Side-chain substitutions in a nanobody against a Bacillaceae transcription activator

The target is a transcription activator from Bacillaceae, possibly a single domain of it: MTKQFLQNPSIECLDEIKLVGFRILCEGTQYVNEIPKVANHLNERLSEIKNVLNPFVQFGAFVVDSLSENQDGYWVCMQVKEYEEIPEGMVTLTVPPQKYIVWRHKGPNLKIRDAYERLHSWMEANGYERQLDKWHLERFHSWNYTENVDVELLDTVKID

The starting nanobody is: EVQLLESGGGEVQPGGSLRLSCAASGFTFDKYFMSWYRQAPGKQREWVSTIAFNDGTKYAESVKGRFTISRDNAKNTLYLQMSSLRAEDTAVYYCARLSMFGLNAKEPSANAVWGQGTLVTVKP

In silico complex, binder last:
């Protein structure tokens, strides 16, 4: 019996996503420490970013099996409608139109890995194939968060 | 030196209205997310509403359509316009400057700045 969610993951087909923020590139075991630091830095500079679509959502973006050095790392960004003056020290990342299986995790940050394990098991049991060489997204909702994380995990899947 | 001072609380009849104010000082007001929280007797503090640096707004489901968050950046003042008040809205209301960063649960409460609160009582 596959692990059961209280509700099933959803499916989202998203158009092109334009992101502005920071690229983190470090040893894999250091991301747990570096991502919060860089996200805090981004939060201090959010008002500098032009054309932000939703100020209550912060994006993470990464490729599991990167094909080039340009895809290595973890991006912590805000989605923008279009690129204008990019603040000093920030980078852009454009994610192409893709299909995702989406699961929303509300709970301890330490439990995000468990949430992915459950999501991946569900996807396998239901015939969804992860596209490990494509951009994956995390959408962080933090407007009412003080001790836990509220994050949507967006695993990229094959378009049928 | 960061300070938040709420005012405008008081007693009101059901269906009535109140406007809460929060005077802010000691920081660049328009760069931050500002929020209202409330705490009823014997209950945990709960989120009410947040206004973002670009004036986008969000509301708790229990107050949506009845409460309006706004701010005046020239006066460094956050507002909560409350209407159609109910007995369950009785609480101490707090103004807060919160960090948007919630990825590290160890840090969120250490970065919050809270006001002293203002009491709103909706009489039965």
């Amino acid at each position: 019996m596959t692990k059961q969610f209280l509700q099933n993951p959803s499916i989202e087909c998203l158009d092109e996503i334009k992101l502005v923020g920071f690229r983190i590139l470090c040893e894999g075991t250091q991301y747990v420490n570096e991502i919060p630091k860089v996200a805090n830095h981004l939060n201090e500079r959010l008002s500098e970013i032009k054309n932000v679509l939703n100020p209550f959502v912060q994006f993470g973006a990464f490729v599991v099996d990167s094909l080039s050095e340009n895809q290595d790392g973890y991006w912590v960004c805000m989605q923008v409608k279009e690129y204008e003056e990019i603040p000093e020290g920030m980078v852009t990342l454009t994610v192409p139109p893709q299909k995702y299986i989406v699961w929303r995790h509300k709970g301890p940050n330490l439990k995000i890995r468990d949430a992915y394990e459950r999501l991946h098991s569900w996807m396998e049991a239901n015939g969804y194939e992860r596209q490990l060489d494509k951009w994956h997204l995390e959408r962080f909702h933090s407007w009412n968060y003080t001790e836990n994380v509220d994050v949507e995990l967006l695993d990229t899947v094959k378009i049928d | 030196e960061v300070q938040l001072l709420e005012s405008g609380g008081g007693e009101v009849q059901p269906g009535g209205s109140l406007r809460l104010s929060c005077a802010a000082s000691g920081f660049t007001f328009d760069k931050y997310f500002m929020s209202w929280y409330r705490q009823a007797p014997g209950k945990q503090r709960e989120w009410v509403s947040t206004i973002a640096f670009n004036d986008g707004t969000k509301y708790a489901e229990s107050v949506k359509g009845r409460f309006t968050i706004s701010r005046d950046n020239a006066k460094n003042t956050l507002y909560l316009q409350m209407s159609s008040l109910r007995a369950e809205d009785t609480a101490v209301y707090y103004c807060a400057r919160l960090s948007m960063f919630g990825l590290n649960a160890k840090e969120p409460s250490a970065n919050a700045v809270w006001g002293q609160g203002t009491l709103v009582t909706v009489k039965p």

All structures and changes in binding described here are computed predictions rather than measurements.

The first candidate carries F53W in CDR2 and is predicted to bind better than the starting design. The pose shifts, but tryptophan lies against the same target residues as phenylalanine: L46, S47, V52 and P55. Its larger ring probably covers this mostly nonpolar patch more fully. This candidate becomes the incumbent, the design on which further substitutions are made and judged.

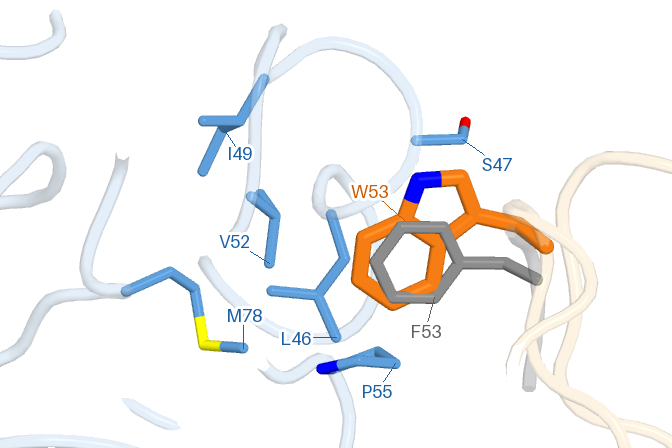
F53W is shown with the old side chain in gray, the new one in orange, and target residues including L46, S47, V52 and P55 in blue. The close-ups each come from a single predicted structure, whose polar contacts are dashed; the text goes by what most predictions agree on, which may be fewer bonds.

Combining W53Y with N54D is expected to reduce affinity sharply. Both original residues touch target P55, but the candidate cannot be placed reliably, so its contacts are unknown. Either the smaller ring or the new charge beside a nonpolar patch could be responsible.

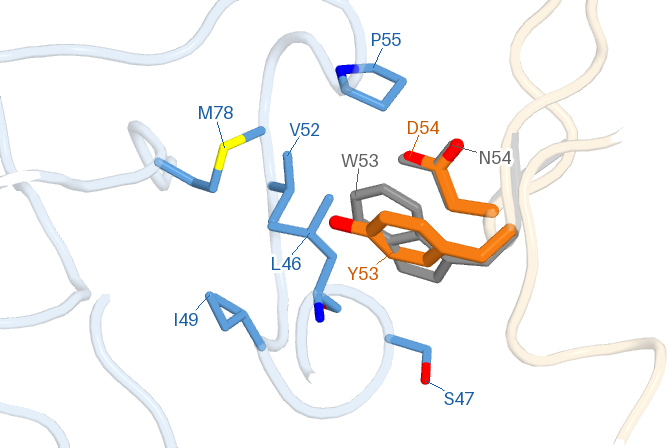
W53Y and N54D are laid onto the incumbent's pose, near target L46, V52 and P55.

With W53N alone, the nanobody is predicted to bind far worse. In a shifted pose, asparagine retains target L46 and hydrogen-bonds to the backbone of target N43, but loses S47, V52 and P55. Binder N54 gains contact with target L46, and binder L103 forms a backbone hydrogen bond to target N109. These additions apparently cannot replace a broad aromatic surface.

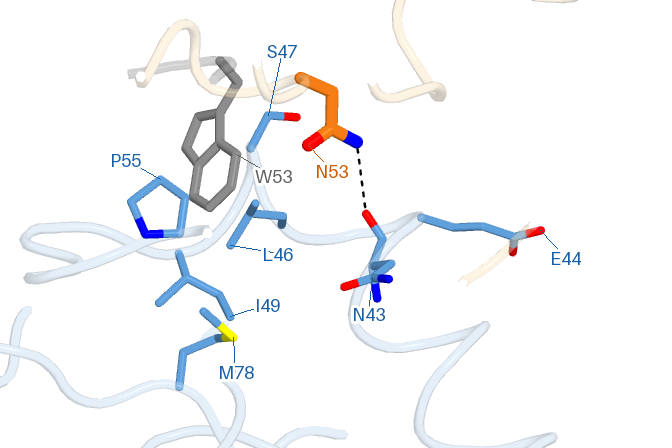
W53N is shown with target N43, L46, S47 and P55.

The pair K58F in CDR2 and L103K in CDR3 is expected to reduce affinity greatly. In the incumbent, K58 rests against target F56, while L103 has no consistent partner. No dependable pose emerges for the candidate, so the loss cannot be traced to a contact or to either substitution.

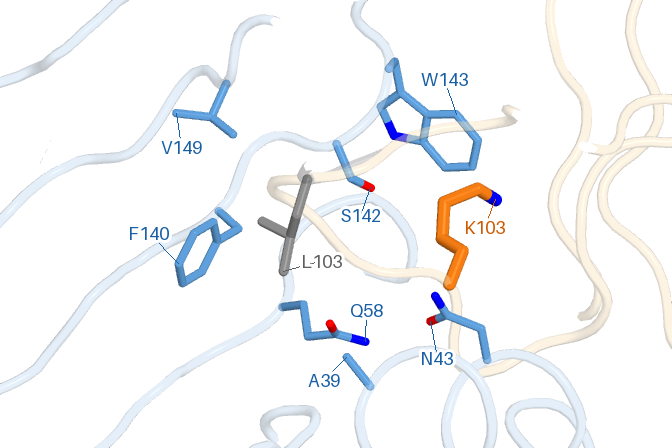
L103K is laid onto the incumbent's pose, near target N43, F140, S142 and W143.

P108W, in CDR3, gives a candidate predicted to bind worse. Proline makes no lasting target contact, whereas tryptophan reaches target Y145, and binder F101 gains target Q58. These added contacts do not explain the decline; proline's constrained backbone may help shape the loop.

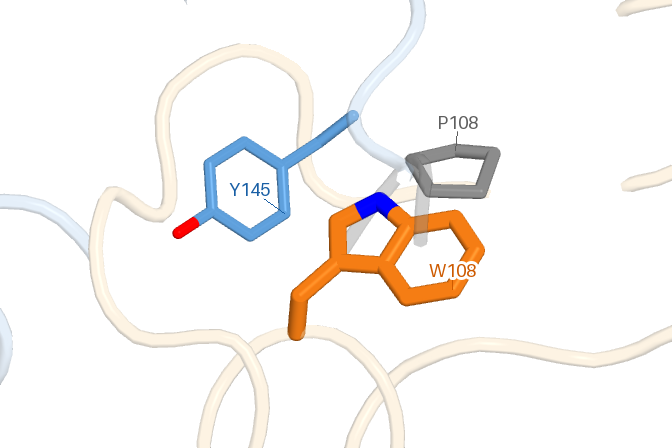
P108W is shown beside target Y145, with the incumbent laid onto the new pose.

In CDR1, F33W is expected to reduce affinity. Phenylalanine sits against target L46, P55 and F56; tryptophan, in an altered pose, keeps L46 but exchanges the other two for target W143. The larger ring seems to fit poorly against the target's P55 and F56.

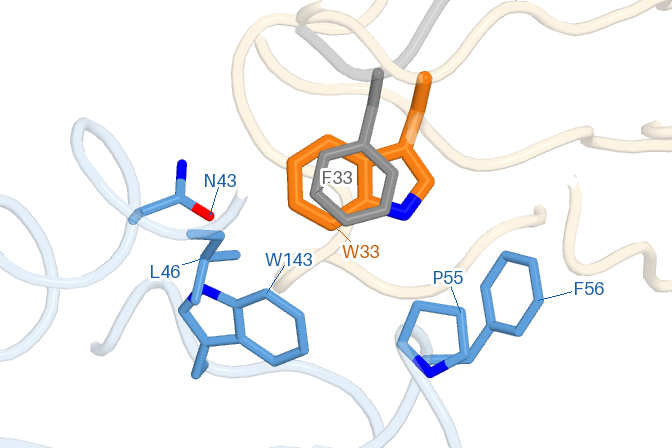
F33W is shown among target L46, P55, F56 and W143.

A candidate joining W53F to the CDR3 substitution G102S is predicted to bind much worse. Phenylalanine keeps the same partners as tryptophan, but the pose moves and serine loses glycine's marginal contact with target S142. Undoing the earlier gain at position 53 plausibly accounts for part of the decline, and serine may add to it by restricting the loop.

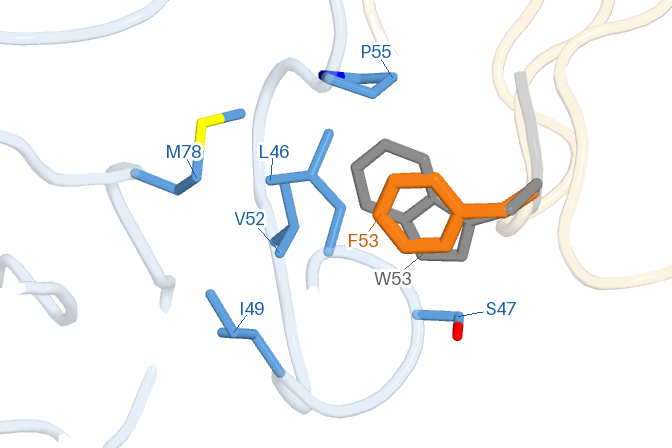
W53F is shown against target L46, S47, V52 and P55.

K58L together with N111L in CDR3 is expected to leave affinity about unchanged, and neither is retained. Leucine meets target F56 as lysine does, suggesting that an aliphatic chain may suffice there. As the pose adjusts, position 111 loses a faint contact with target E44, and binder F101 gains target W143.

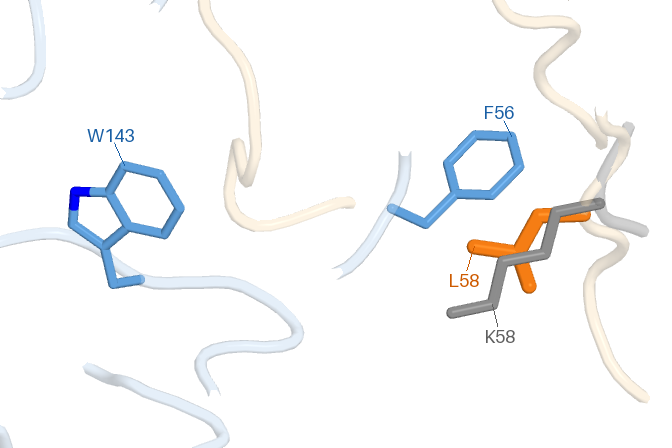
K58L is shown beside target F56 and W143.

The F33V candidate is predicted to bind far worse. It yields no trustworthy pose, but a short, branched valine is unlikely to span target L46, P55 and F56 as phenylalanine does. Taken with F33W, this suggests a narrow size preference at binder position 33.

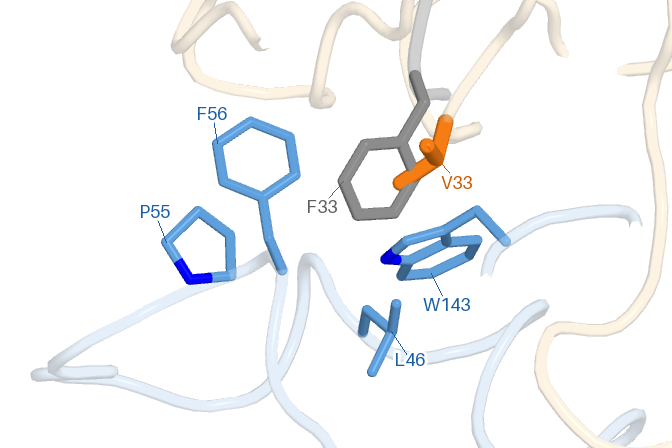
F33V is shown with target L46, P55, F56 and W143.

Pairing F33N with T50W in CDR2 is expected to reduce affinity severely. Both original residues contact target F56, and the candidate's placement is uncertain. Removing an aromatic ring and adding bulk nearby could each disturb this site, but their effects cannot be separated.

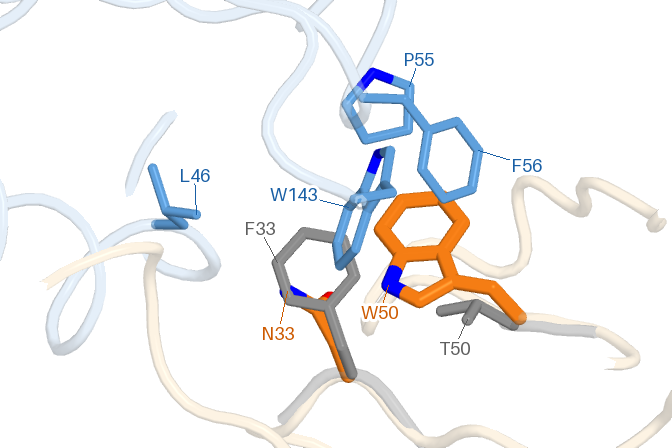
F33N and T50W are laid onto the incumbent's pose, beside target P55, F56 and W143.

With P108Y and N111L, the nanobody is predicted to bind worse. The pose changes, neither new side chain engages the target consistently, and asparagine's light contact with target E44 disappears. Both candidates lacking P108 fare worse, which fits a structural role for proline without establishing it.

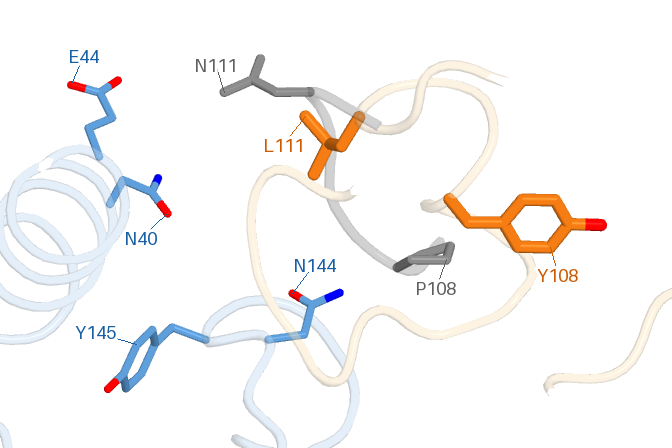
P108Y and N111L are shown with target N40, E44, N144 and Y145.

K58R combined with E107H in CDR3 is expected to reduce affinity. Arginine preserves the contact with target F56, and histidine reaches target T146 where glutamate has no regular partner. The contacts leave the loss unexplained, although the pose shifts and the binder gives up a negative charge.

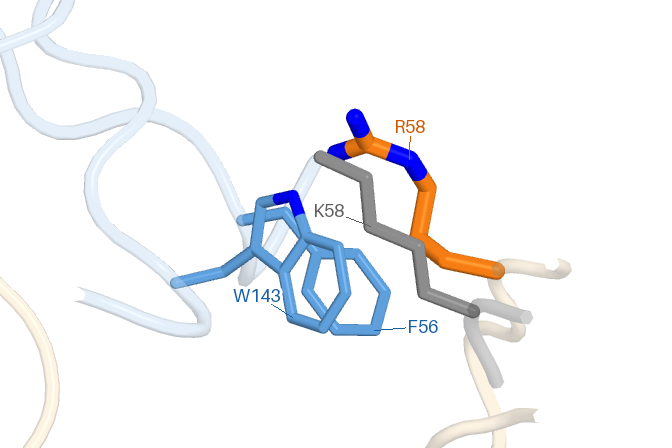
K58R is shown next to target F56 and W143.

The CDR3 substitution A105R yields a candidate predicted to bind worse. Alanine has no stable target contact, and arginine only grazes target N40. A long, charged side chain may cost more to accommodate than so slight a contact repays.

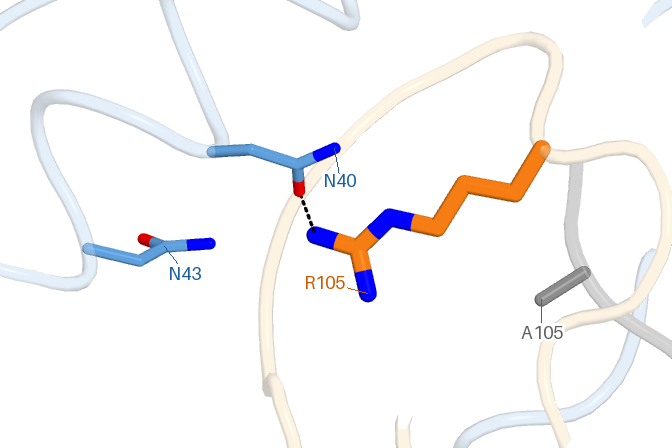
A105R is shown near target N40 and N43, with the incumbent laid onto the new pose.

With K31N in CDR1, the nanobody is predicted to bind far worse. Lysine makes only glancing contact with target S47, and the candidate has no reliable pose. The contacts do not account for a loss of this size.

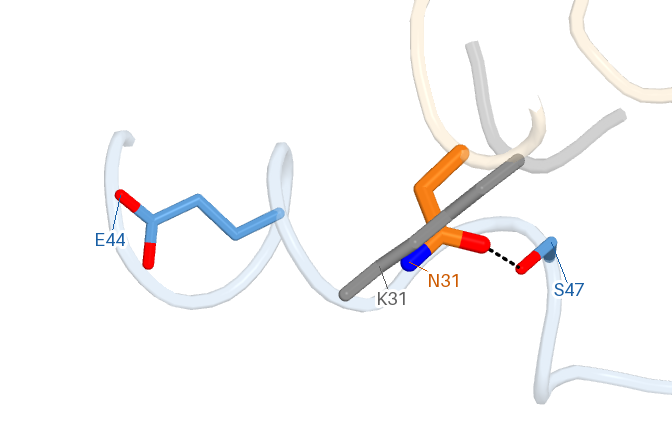
K31N is shown near target E44 and S47.

Together, F29I in CDR1 and A105L are expected to enhance affinity greatly, and this candidate becomes the incumbent. Position 29 has no persistent target contact before or after, and L105 merely brushes target F56. The larger changes lie elsewhere in the shifted pose: binder L103 settles against target F56 and forms a backbone-to-backbone hydrogen bond with target W143. Meanwhile, binder F33 loses target L46, and binder A52 loses target F56. The benefit therefore appears indirect, perhaps through a reseating of CDR3, and neither substitution can be credited alone.

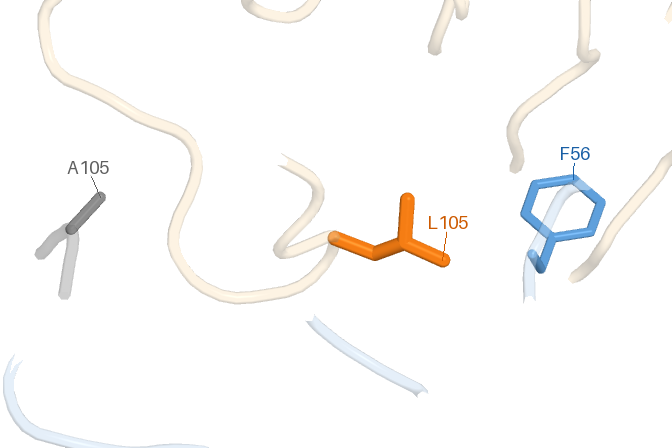
A105L is shown beside target F56, with the previous incumbent laid onto the new pose.

L103V, in CDR3, is expected to reduce affinity sharply. Leucine lies against target F56 and W143; valine keeps the hydrogen bond between its backbone and that of W143 but loses both side-chain contacts. Shorter by one carbon, it probably cannot reach the two aromatic rings, and the hydrogen bond alone seems insufficient.

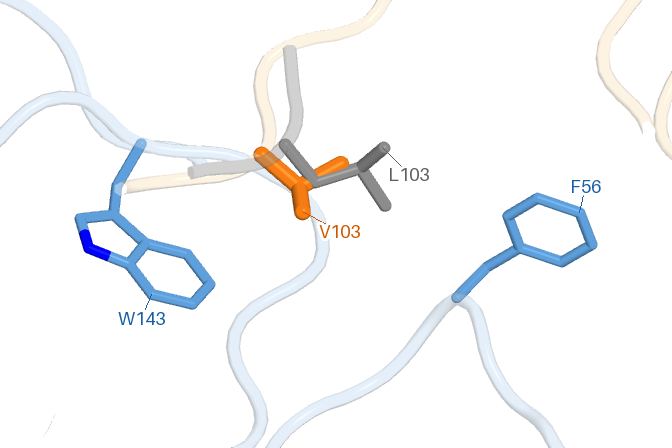
L103V is shown with target F56 and W143.

The best design overall carries F29I, F53W and A105L. It is predicted to bind far better than the starting nanobody, and its interface is modelled with confidence. Its sequence is: EVQLLESGGGEVQPGGSLRLSCAASGFTIDKYFMSWYRQAPGKQREWVSTIAWNDGTKYAESVKGRFTISRDNAKNTLYLQMSSLRAEDTAVYYCARLSMFGLNLKEPSANAVWGQGTLVTVKP

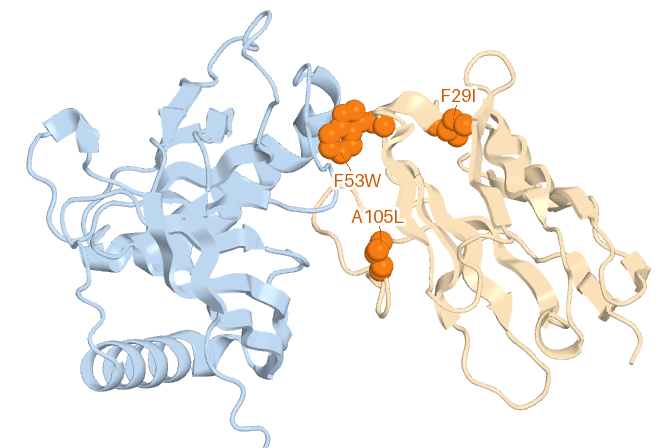
The final complex is shown with the target in pale blue, the binder in pale orange, and the side chains introduced by F29I, F53W and A105L as orange spheres.

The predictions favor a binder that covers the target's largely nonpolar surface at L46, V52, P55, F56 and W143 with hydrophobic side chains of closely matched size. Three binder positions stand out. Position 53 does best with tryptophan, spread over target L46, S47, V52 and P55. Position 33 favors phenylalanine against target P55 and F56, over both the larger tryptophan and the smaller valine. Position 103 favors leucine, which in the final pose reaches target F56 and W143 while its backbone hydrogen-bonds to that of W143.

Around this core, binder T50 and K58 meet target F56, while binder A52 and N54 meet target P55, with N54 also hydrogen-bonding to the backbone of target V52. Leucine appears tolerable at position 58, though it is tested only in a pair. On the target's polar helical surface, binder M100 contacts E44, and binder F101 contacts N40 and E44 and makes a backbone hydrogen bond to N43. Neither of these binder positions is varied, so their preferences remain unknown.

The predictions also favor isoleucine at binder position 29 together with leucine at 105, and the retention of K31 and P108, although these residues have little or no direct contact with the target. They weigh against shrinking the side chains at 33, 53 or 103, enlarging the ring at 33, and placing arginine at 105. A new peripheral contact, such as one to target Y145 or T146, is not by itself a reason to expect higher affinity.